# Designing a minibinder against CheD

The target is the probable chemoreceptor glutamine deamidase CheD from Alphaproteobacteria.

Target sequence: MIPQTMATVPGAPQRVYLMPGTLFCSAEPTVVTTVLGSCVSVCLWHPVRRVAGINHFLLPTGERSLRYGDIAIPALVDEMLRLGCHIGGIEAKVFGGAAVLRGERSAQDVGSKNIKIAVGELARNGIPVVAQRTGGHSGLSLRFLTATGDVLVRSVA

Starting binder: QIYSAKNFELEAGGWYISFNVIAARDSDGPVEAEARLDDDKLRVKFRFYDKDGKLIAEEEKTYDL

Folding the sequences together gives this model.
């Protein structure tokens, strides 16, 4: 039996699963995957430097941790700068923030608040949002191809 | 050398795809894109033109869906 018959491909990008409340930032080509309900991921890409970063935050504000968007987004930007990026070259894509939990009905729902904090923090840094798939009532499976800045999402239950 | 990227989007096979095409410095004309979905593979072909309508580059992206 050969349960994993996958041959090692020289130069194949590394793969990372991004846990909630964490971030990833690298100049190495990577396929980053994560799953979003009311949580939001911000994907940053610097086309010239080929540096990319992504977070996955759960709540808009609260404590000083990466679980909170008002901390996680500035921290992600700082990681991009640490790797040699200038803000003027960074582009953002924003995903998630669904109203998937029963009981969430208003502008006060967690998903909507997470989207608002993401857009607001990016605007404060002068970082354009060039693609966005947010809100709705379905979670998302997300795949970030850091070499090109491409993002693929599919609704999940 | 590539100094900027243009973002495009498409939906195919239940996927939303936000993808970037890195344009060469002198590709200041139109961009054409053709997408083909074969089973679980999406192939997108791009053609880049200058302002005079001359084809200057082609690029293909493949996604395993």
């Amino acid at each position: 039996m050969i349960p994993q018959t996958m041959a090692t491909v020289p130069g194949a990008p590394q793969r990372v699963y991004l846990m909630p409340g964490t971030l990833f930032c690298s100049a190495e080509p990577t396929v980053v995957t994560t799953v979003l309900g009311s949580c939001v991921s911000v994907c940053l890409w610097h086309p010239v430097r080929r540096v990319a970063g992504i977070n996955h935050f759960l709540l808009p504000t609260g404590e000083r941790s990466l679980r909170y968007g008002d901390i996680a987004i500035p921290a992600l930007v700082d990681e991009m700068l640490r790797l040699g990026c200038h803000i003027g070259g960074i582009e953002a894509k924003v995903f998630g923030g669904a109203a998937v939990l029963r009981g969430e009905r208003s502008a006060q729902d967690v998903g909507s608040k997470n989207i608002k904090i993401a857009v607001g923090e990016l605007a404060r840094n002068g970082i354009p949002v060039v693609a966005q798939r947010t809100g709705g009532h379905s979670g998302l499976s997300l795949r970030f191809l850091t070499a090109t800045g491409d993002v693929l999402v599919r609704s999940v239950a | 050398q590539i100094y900027s990227a243009k973002n495009f989007e498409l939906e195919a096979g239940g996927w939303y795809i936000s993808f970037n095409v890195i344009a060469a410095r002198d590709s200041d004309g139109p961009v054409e894109a053709e997408a083909r979905l074969d089973d679980d593979k999406l192939r997108v072909k791009f053609r880049f033109y200058d302002k005079d309508g001359k084809l200057i580059a082609e690029e293909e992206k493949t996604y395993d869906l």

Every structure and effect on binding described here is a model's prediction, presumably a reasonable guess, and none has been measured.

## The second strand and its flanking contacts

Step 1, A5T/Y63L, is expected to enhance affinity, and the pair becomes the running best. On the binder's first strand, Thr5 rests against target Pro47 as alanine did. On the fifth, Tyr63 lay against target Leu145, Asp150 and Leu152 and hydrogen-bonded to the aspartate, whereas Leu63 keeps only Leu152. Binder Asn20 gains contact with target Gly149, while binder Ile22 leaves target Trp45. These contacts do not readily explain the gain, and neither change can be credited alone.

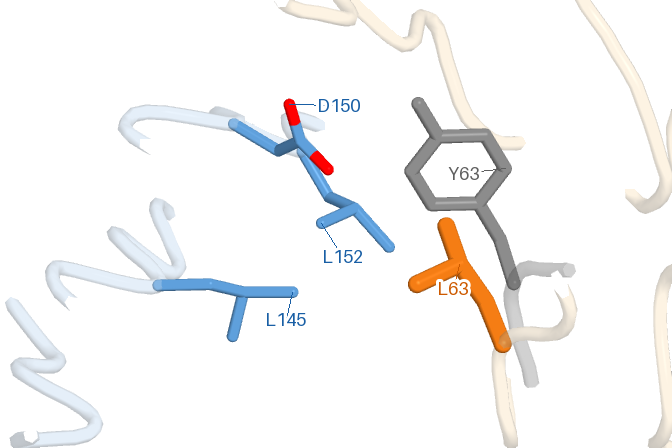
Y63L beside target Leu145, Asp150 and Leu152, with the old side chain gray, the new one orange and target residues blue. In every panel, a dashed line is a polar contact in that particular model; the text counts only contacts that most of the models share.

Step 2, W15Y/Y16D/N20Y, is predicted to destabilize the complex severely, leaving no reliable binding mode. All three positions lie on the binder's second strand, which pairs with a target strand. Trp15 covered target Arg143 and Leu152 through Arg154, Tyr16 touched target Phe95, Arg133 and Val153, and Asn20 hydrogen-bonded to the backbone of target Thr148 and Gly149. Aspartate is a poor strand former and tyrosine may crowd position 20, but the causes cannot be separated.

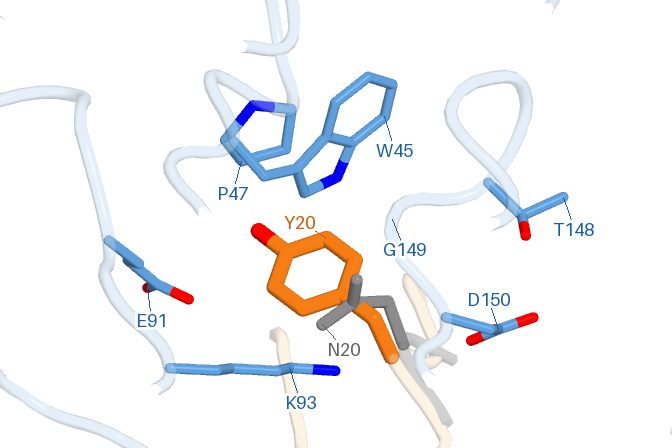
N20Y near target Trp45, Thr148, Gly149 and Asp150.

With S18W/K61H in step 3, affinity is expected to fall sharply, and the binder cannot be placed with confidence. Binder Ser18 hydrogen-bonded to target Lys93 and paired its backbone with target Val151, while binder Lys61 formed a salt bridge with target Asp150. Tryptophan is probably too bulky for the serine's place, and histidine is shorter than lysine and mostly uncharged.

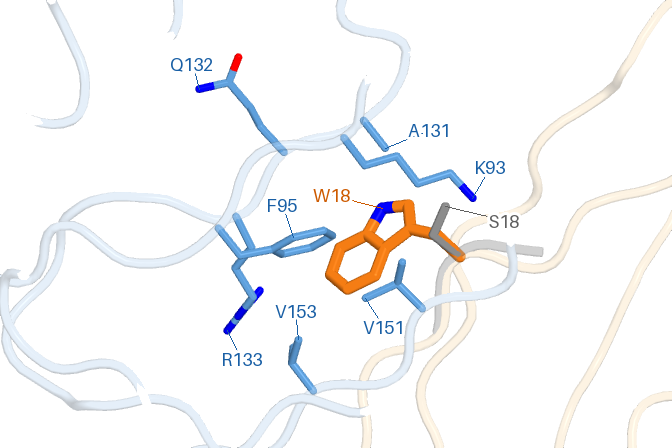
S18W near target Lys93, Phe95 and Val151.

Step 4 makes G14S/F19Y, which is predicted to destabilize the complex greatly. Binder Ser14 gains a hydrogen bond to target Arg154, and Tyr19 lies against target Asp150 as phenylalanine did. However, binder Asn7 loses its hydrogen bond to the backbone of target Val130, and binder Asn20 its packing against target Gly149. The loop may need glycine's flexibility, or the added hydroxyl at 19 may fit poorly.

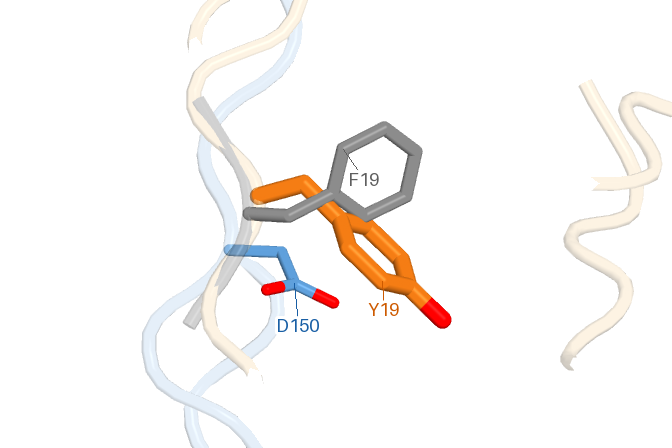
F19Y beside target Asp150.

A large reduction in affinity is expected from step 5, T5D/E59F/K61I, which yields no dependable model of the complex. Binder Glu59 had no lasting target contact to lose. Asp5 puts a charge where threonine met the nonpolar ring of target Pro47, and Ile61 cannot form a salt bridge with target Asp150. Either could be costly.

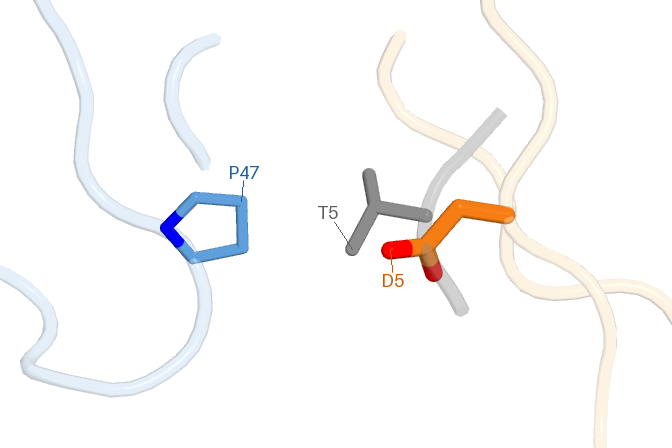
T5D beside target Pro47.

Step 6, T5V/I17M/K61Q, is also predicted to destabilize the complex strongly. Binder Val5 and Met17 preserve the contacts with target Pro47 and Leu152, respectively, but Gln61 gives up target Asp150 and only grazes target Met6. Binder Asn7 also loses its packing against target Val130. The missing salt bridge, shared with steps 3 and 5, is a plausible cause.

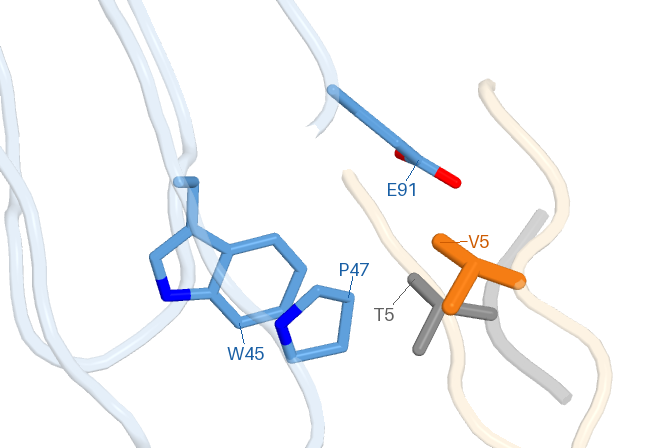
T5V near target Trp45, Pro47 and Glu91.

In step 7, Y16I/N20T is expected to leave affinity about the same, so the running best stands. Binder Ile16 loses target Phe95 but keeps Arg133, Val153 and the backbone pairing. Binder Thr20 still meets target Trp45 and Asp150, trading the hydrogen bonds to target Thr148 and Gly149 for one to target Lys93. Both new residues are beta-branched, a shape that suits strands and may offset the lost contacts.

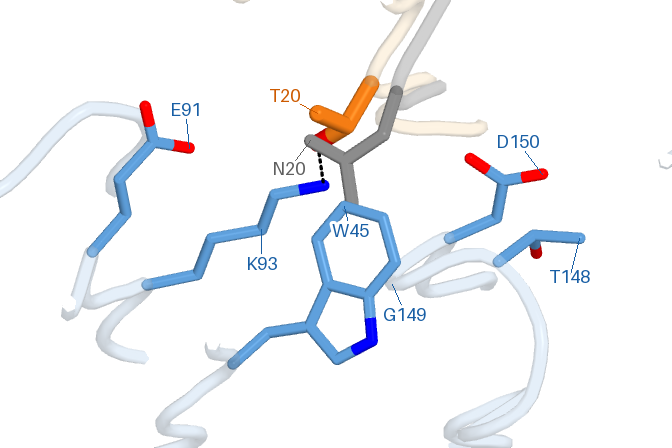
N20T among target Trp45, Lys93, Gly149 and Asp150.

I17V/N20Q, step 8, is expected to reduce affinity markedly. The smaller binder Val17 still touches target Leu152. The longer Gln20 hydrogen-bonds to target Trp45 and Glu91 in place of Thr148 and Gly149, while binder Thr5 and Leu63 lose target Pro47 and Leu152, respectively. Position 20 may need a short side chain, though the trimmed packing at 17 could also matter.

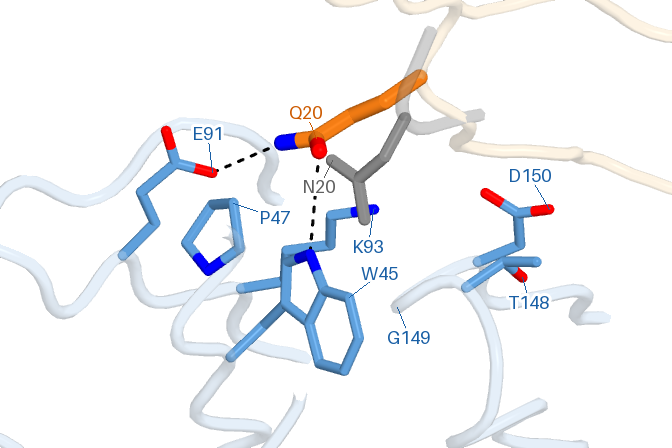
N20Q near target Trp45, Glu91 and Gly149.

Step 9, E11Y/Y16L, is predicted to leave the stability of the complex essentially unchanged and is not kept. Binder Tyr11 abandons the salt bridge with target Arg133, but binder Glu9 takes it over, which may cushion the loss. Leu16, like isoleucine before it, holds target Arg133 and Val153 without reaching Phe95. An aromatic ring therefore seems unnecessary at 16.

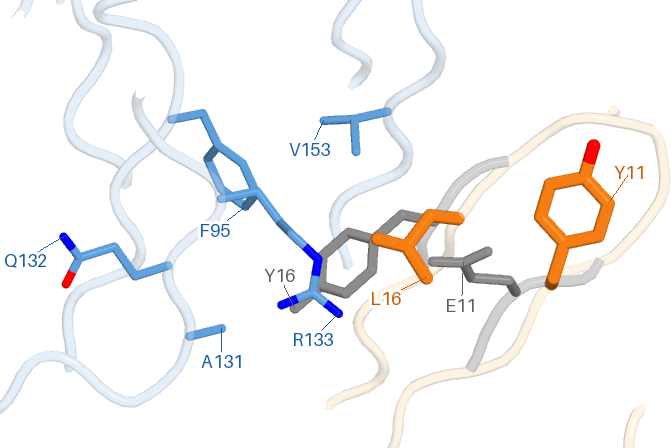
Y16L and E11Y near target Phe95, Arg133 and Val153.

Step 10 combines Y3E/S18V/L63F, with a large predicted destabilization of the complex. Binder position 3 has no steady target contact either way, and Phe63 spreads over target Leu145, Asp150 and Leu152. Val18 keeps its backbone bonds and reaches target Phe95, but has no hydroxyl to offer target Lys93. Together with step 3, this suggests that position 18 favors a small polar residue.

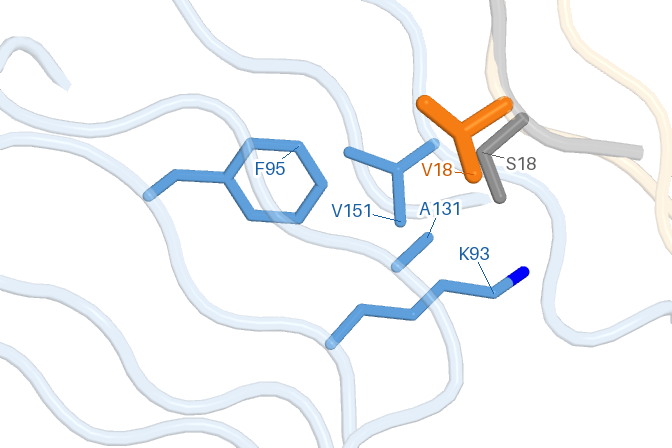
S18V near target Lys93, Phe95 and Val151.

## The rim and the binder's tail

Step 11, I22S/L65I, is expected to reduce affinity. Binder Ile22 only brushed target Arg50, and serine makes no steady contact. At the binder's C-terminus, Ile65 skims target Arg143 and Leu152 just as leucine did. Such faint contacts explain little, although serine may support the second strand less well than isoleucine.

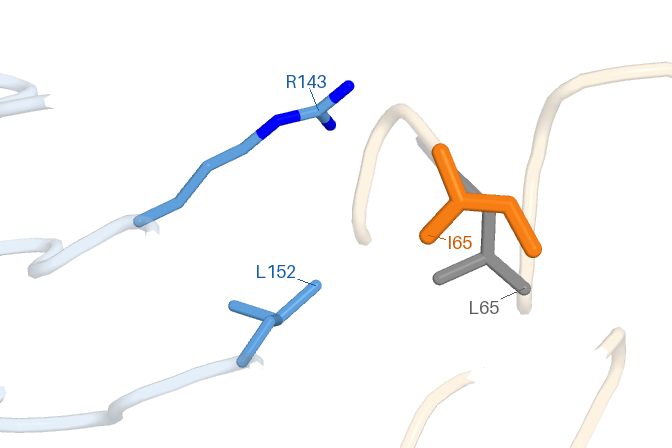
L65I near target Arg143 and Leu152.

No appreciable shift in affinity is predicted for step 12, Y3R/I22L, and the running best remains. Binder Arg3, like tyrosine, finds no lasting partner on the target, and Leu22 retains the light touch on target Arg50. A similarly sized hydrophobic residue appears acceptable at 22.

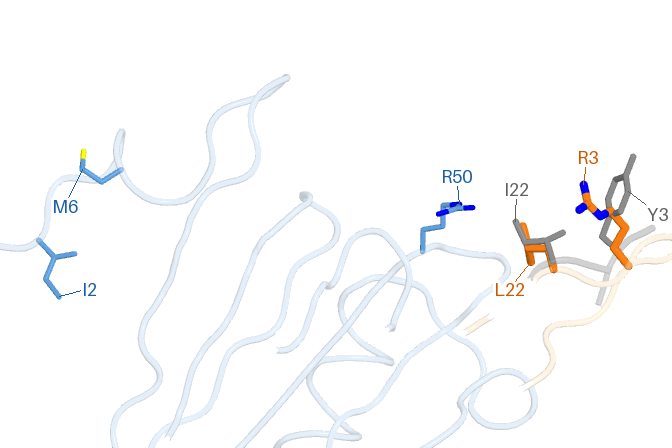
I22L and Y3R near target Ile2, Met6 and Arg50.

Step 13, F19Y/K61P/L65Y, is predicted to destabilize the complex substantially. Binder Tyr19 stays against target Asp150, and the backbone of Tyr65 gains a hydrogen bond to target Arg143. Pro61, however, loses the salt bridge with target Asp150 and, lacking an amide hydrogen, probably disturbs the fifth strand. Binder Asn7 also detaches from target Val130.

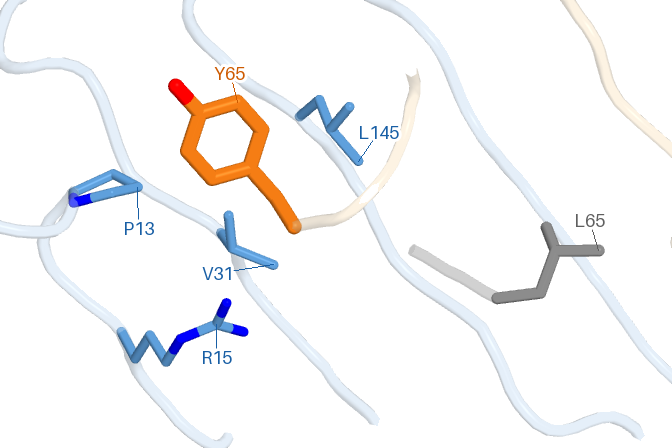
L65Y near target Pro13, Arg15 and Leu145, with the old binder superimposed on the new pose.

## Across the binder's sheet

Affinity is expected to drop steeply with N7E/E11N/L63Q in step 14. Binder Glu7 touches target Ala131 in place of Val130, and Asn11 loses the salt bridge with target Arg133. Unlike in step 9, binder Glu9 does not take over. Polar Gln63 moves from target Leu152 to Leu145, a nonpolar surface that probably suits it poorly. The losses on the first and fifth strands may add up.

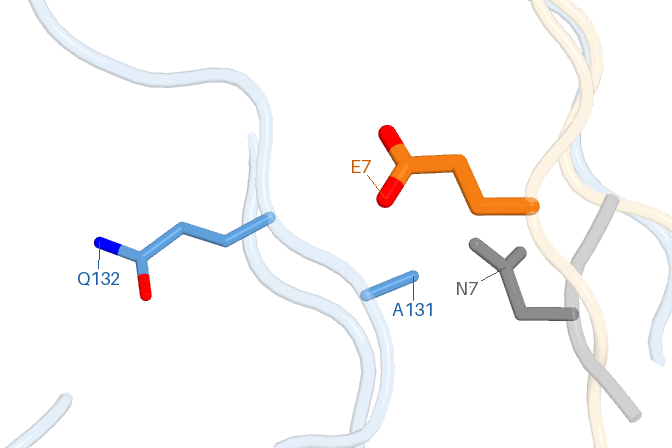
N7E near target Ala131 and Gln132, with the old binder superimposed on the new pose.

Step 15, Y16T/F19A/N20T, is predicted to stabilize the complex, and all three changes pass into the running best. Binder Thr16 keeps target Arg133 and Val153, Thr20 hydrogen-bonds to target Lys93, and Ala19 largely relinquishes target Asp150. Elsewhere, binder Thr5 reaches target Glu91, binder Leu42 meets target Leu152, and binder Leu63 shifts from target Leu152 to Leu145. Thr20 brought no net gain alongside Ile16 in step 7, so the difference presumably involves Thr16, Ala19 or both. Smaller side chains may let the paired strands settle more comfortably.

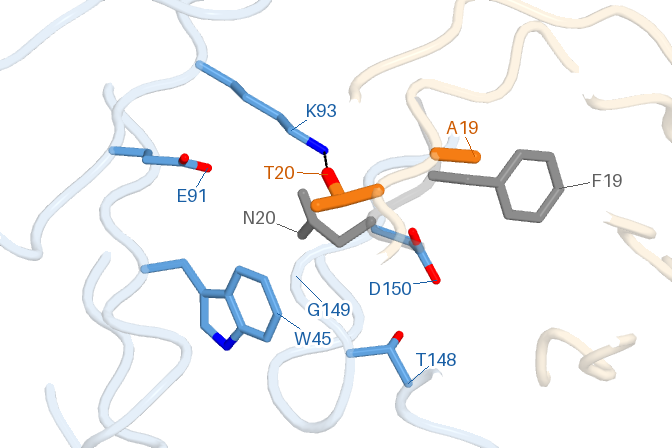
N20T and F19A near target Trp45, Lys93 and Asp150.

Applied to this new running best, I17M/V21N/D64Y in step 16 is expected to reduce affinity drastically, and no trustworthy arrangement of the two chains emerges. Binder Ile17 lay against target Leu152, while Val21 had no steady target contact and Asp64 only glancing ones. Replacing two beta-branched residues may weaken the second strand, though the bulky Tyr64 could also interfere.

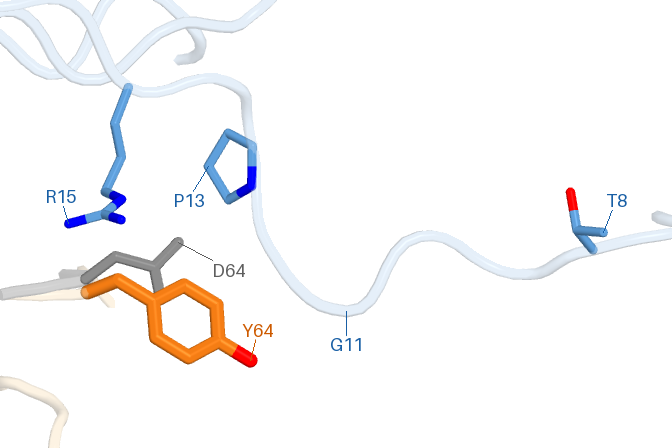
D64Y near target Thr8, Pro13 and Arg15.

Step 17, N7T/L65I, is predicted to have little effect on the stability of the complex and is set aside. Binder Thr7 keeps the contact with target Val130. Ile65 exchanges backbone hydrogen bonds to target Arg15 and Arg143 for packing against target Leu152, and binder Asp64 forms a salt bridge with target Arg15. This tolerance of Ile65 hints that Ser22 caused the loss in step 11, although the surrounding design differs.

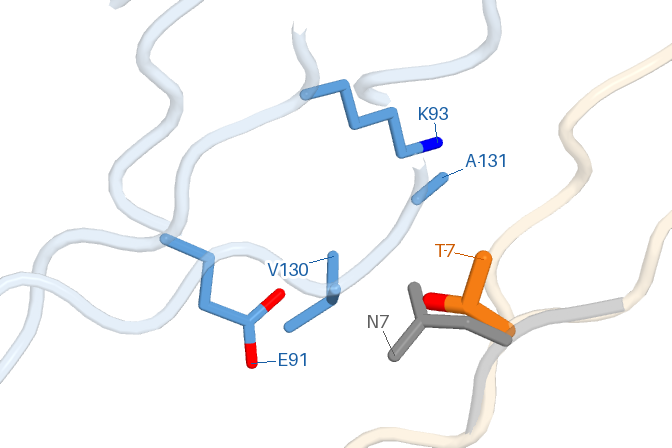
N7T near target Val130 and Ala131.

With V44A/E58D/L63Y in step 18, expected affinity stays about level, so the running best is retained. Binder positions 44 and 58 make no steady target contact before or after. Tyr63 keeps target Leu145 and Asp150, adds Leu152 and restores the original hydrogen bond to the aspartate. The extra contacts bring no evident benefit, suggesting that either leucine or tyrosine serves here.

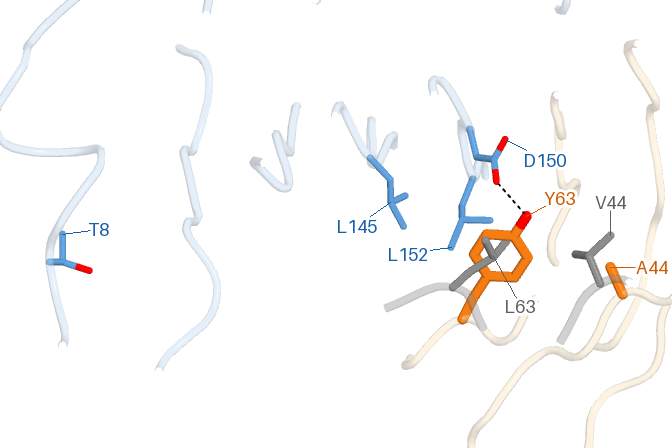
L63Y and V44A, with target Leu145, Asp150 and Leu152.

## The complete interface

The best design overall comes from step 15 and carries A5T/Y16T/F19A/N20T/Y63L. It is expected to have much higher affinity than the starting binder, and its interface is modelled with confidence.

Final binder: QIYSTKNFELEAGGWTISATVIAARDSDGPVEAEARLDDDKLRVKFRFYDKDGKLIAEEEKTLDL

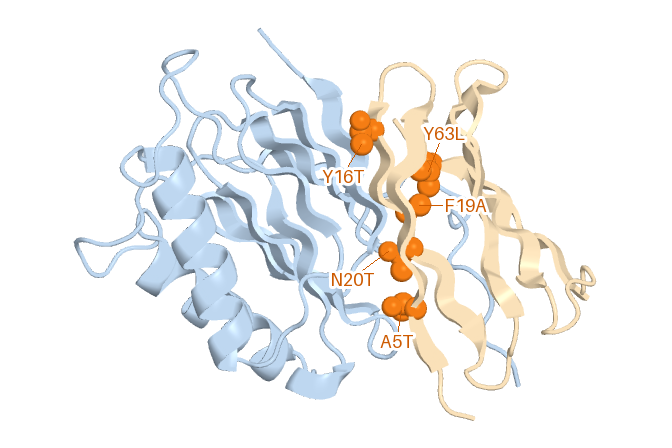
The whole final complex, with the target pale blue, the binder pale orange and side chains that differ from the start shown as orange spheres.

The predictions favor a binder whose second strand pairs with the target, through backbone hydrogen bonds from positions 16, 18 and 20 to target Val153, Val151 and Asp150. Compact side chains suit this stretch: threonine at 16, alanine at 19, and serine at 18 and threonine at 20, both hydrogen-bonding to target Lys93. Hydrophobic binder residues Trp15, Ile17 and Leu42 gather on target Leu152, with leucine or tyrosine at 63 covering target Leu145.

On the flanks, the models favor binder Lys61 opposite target Asp150, a glutamate at 9 or 11 opposite target Arg133, and threonine at 5, which packs against target Pro47 and hydrogen-bonds to target Glu91. Binder positions 7, 22 and 65 accept some conservative changes.

The predictions argue against replacing Lys61, Ser18 or Ile17, and against aspartate at 16, tyrosine at 19, or long or bulky residues at 20. Because every step combines changes, these cautions are inferences, best supported where several different combinations point the same way, as they do for Lys61.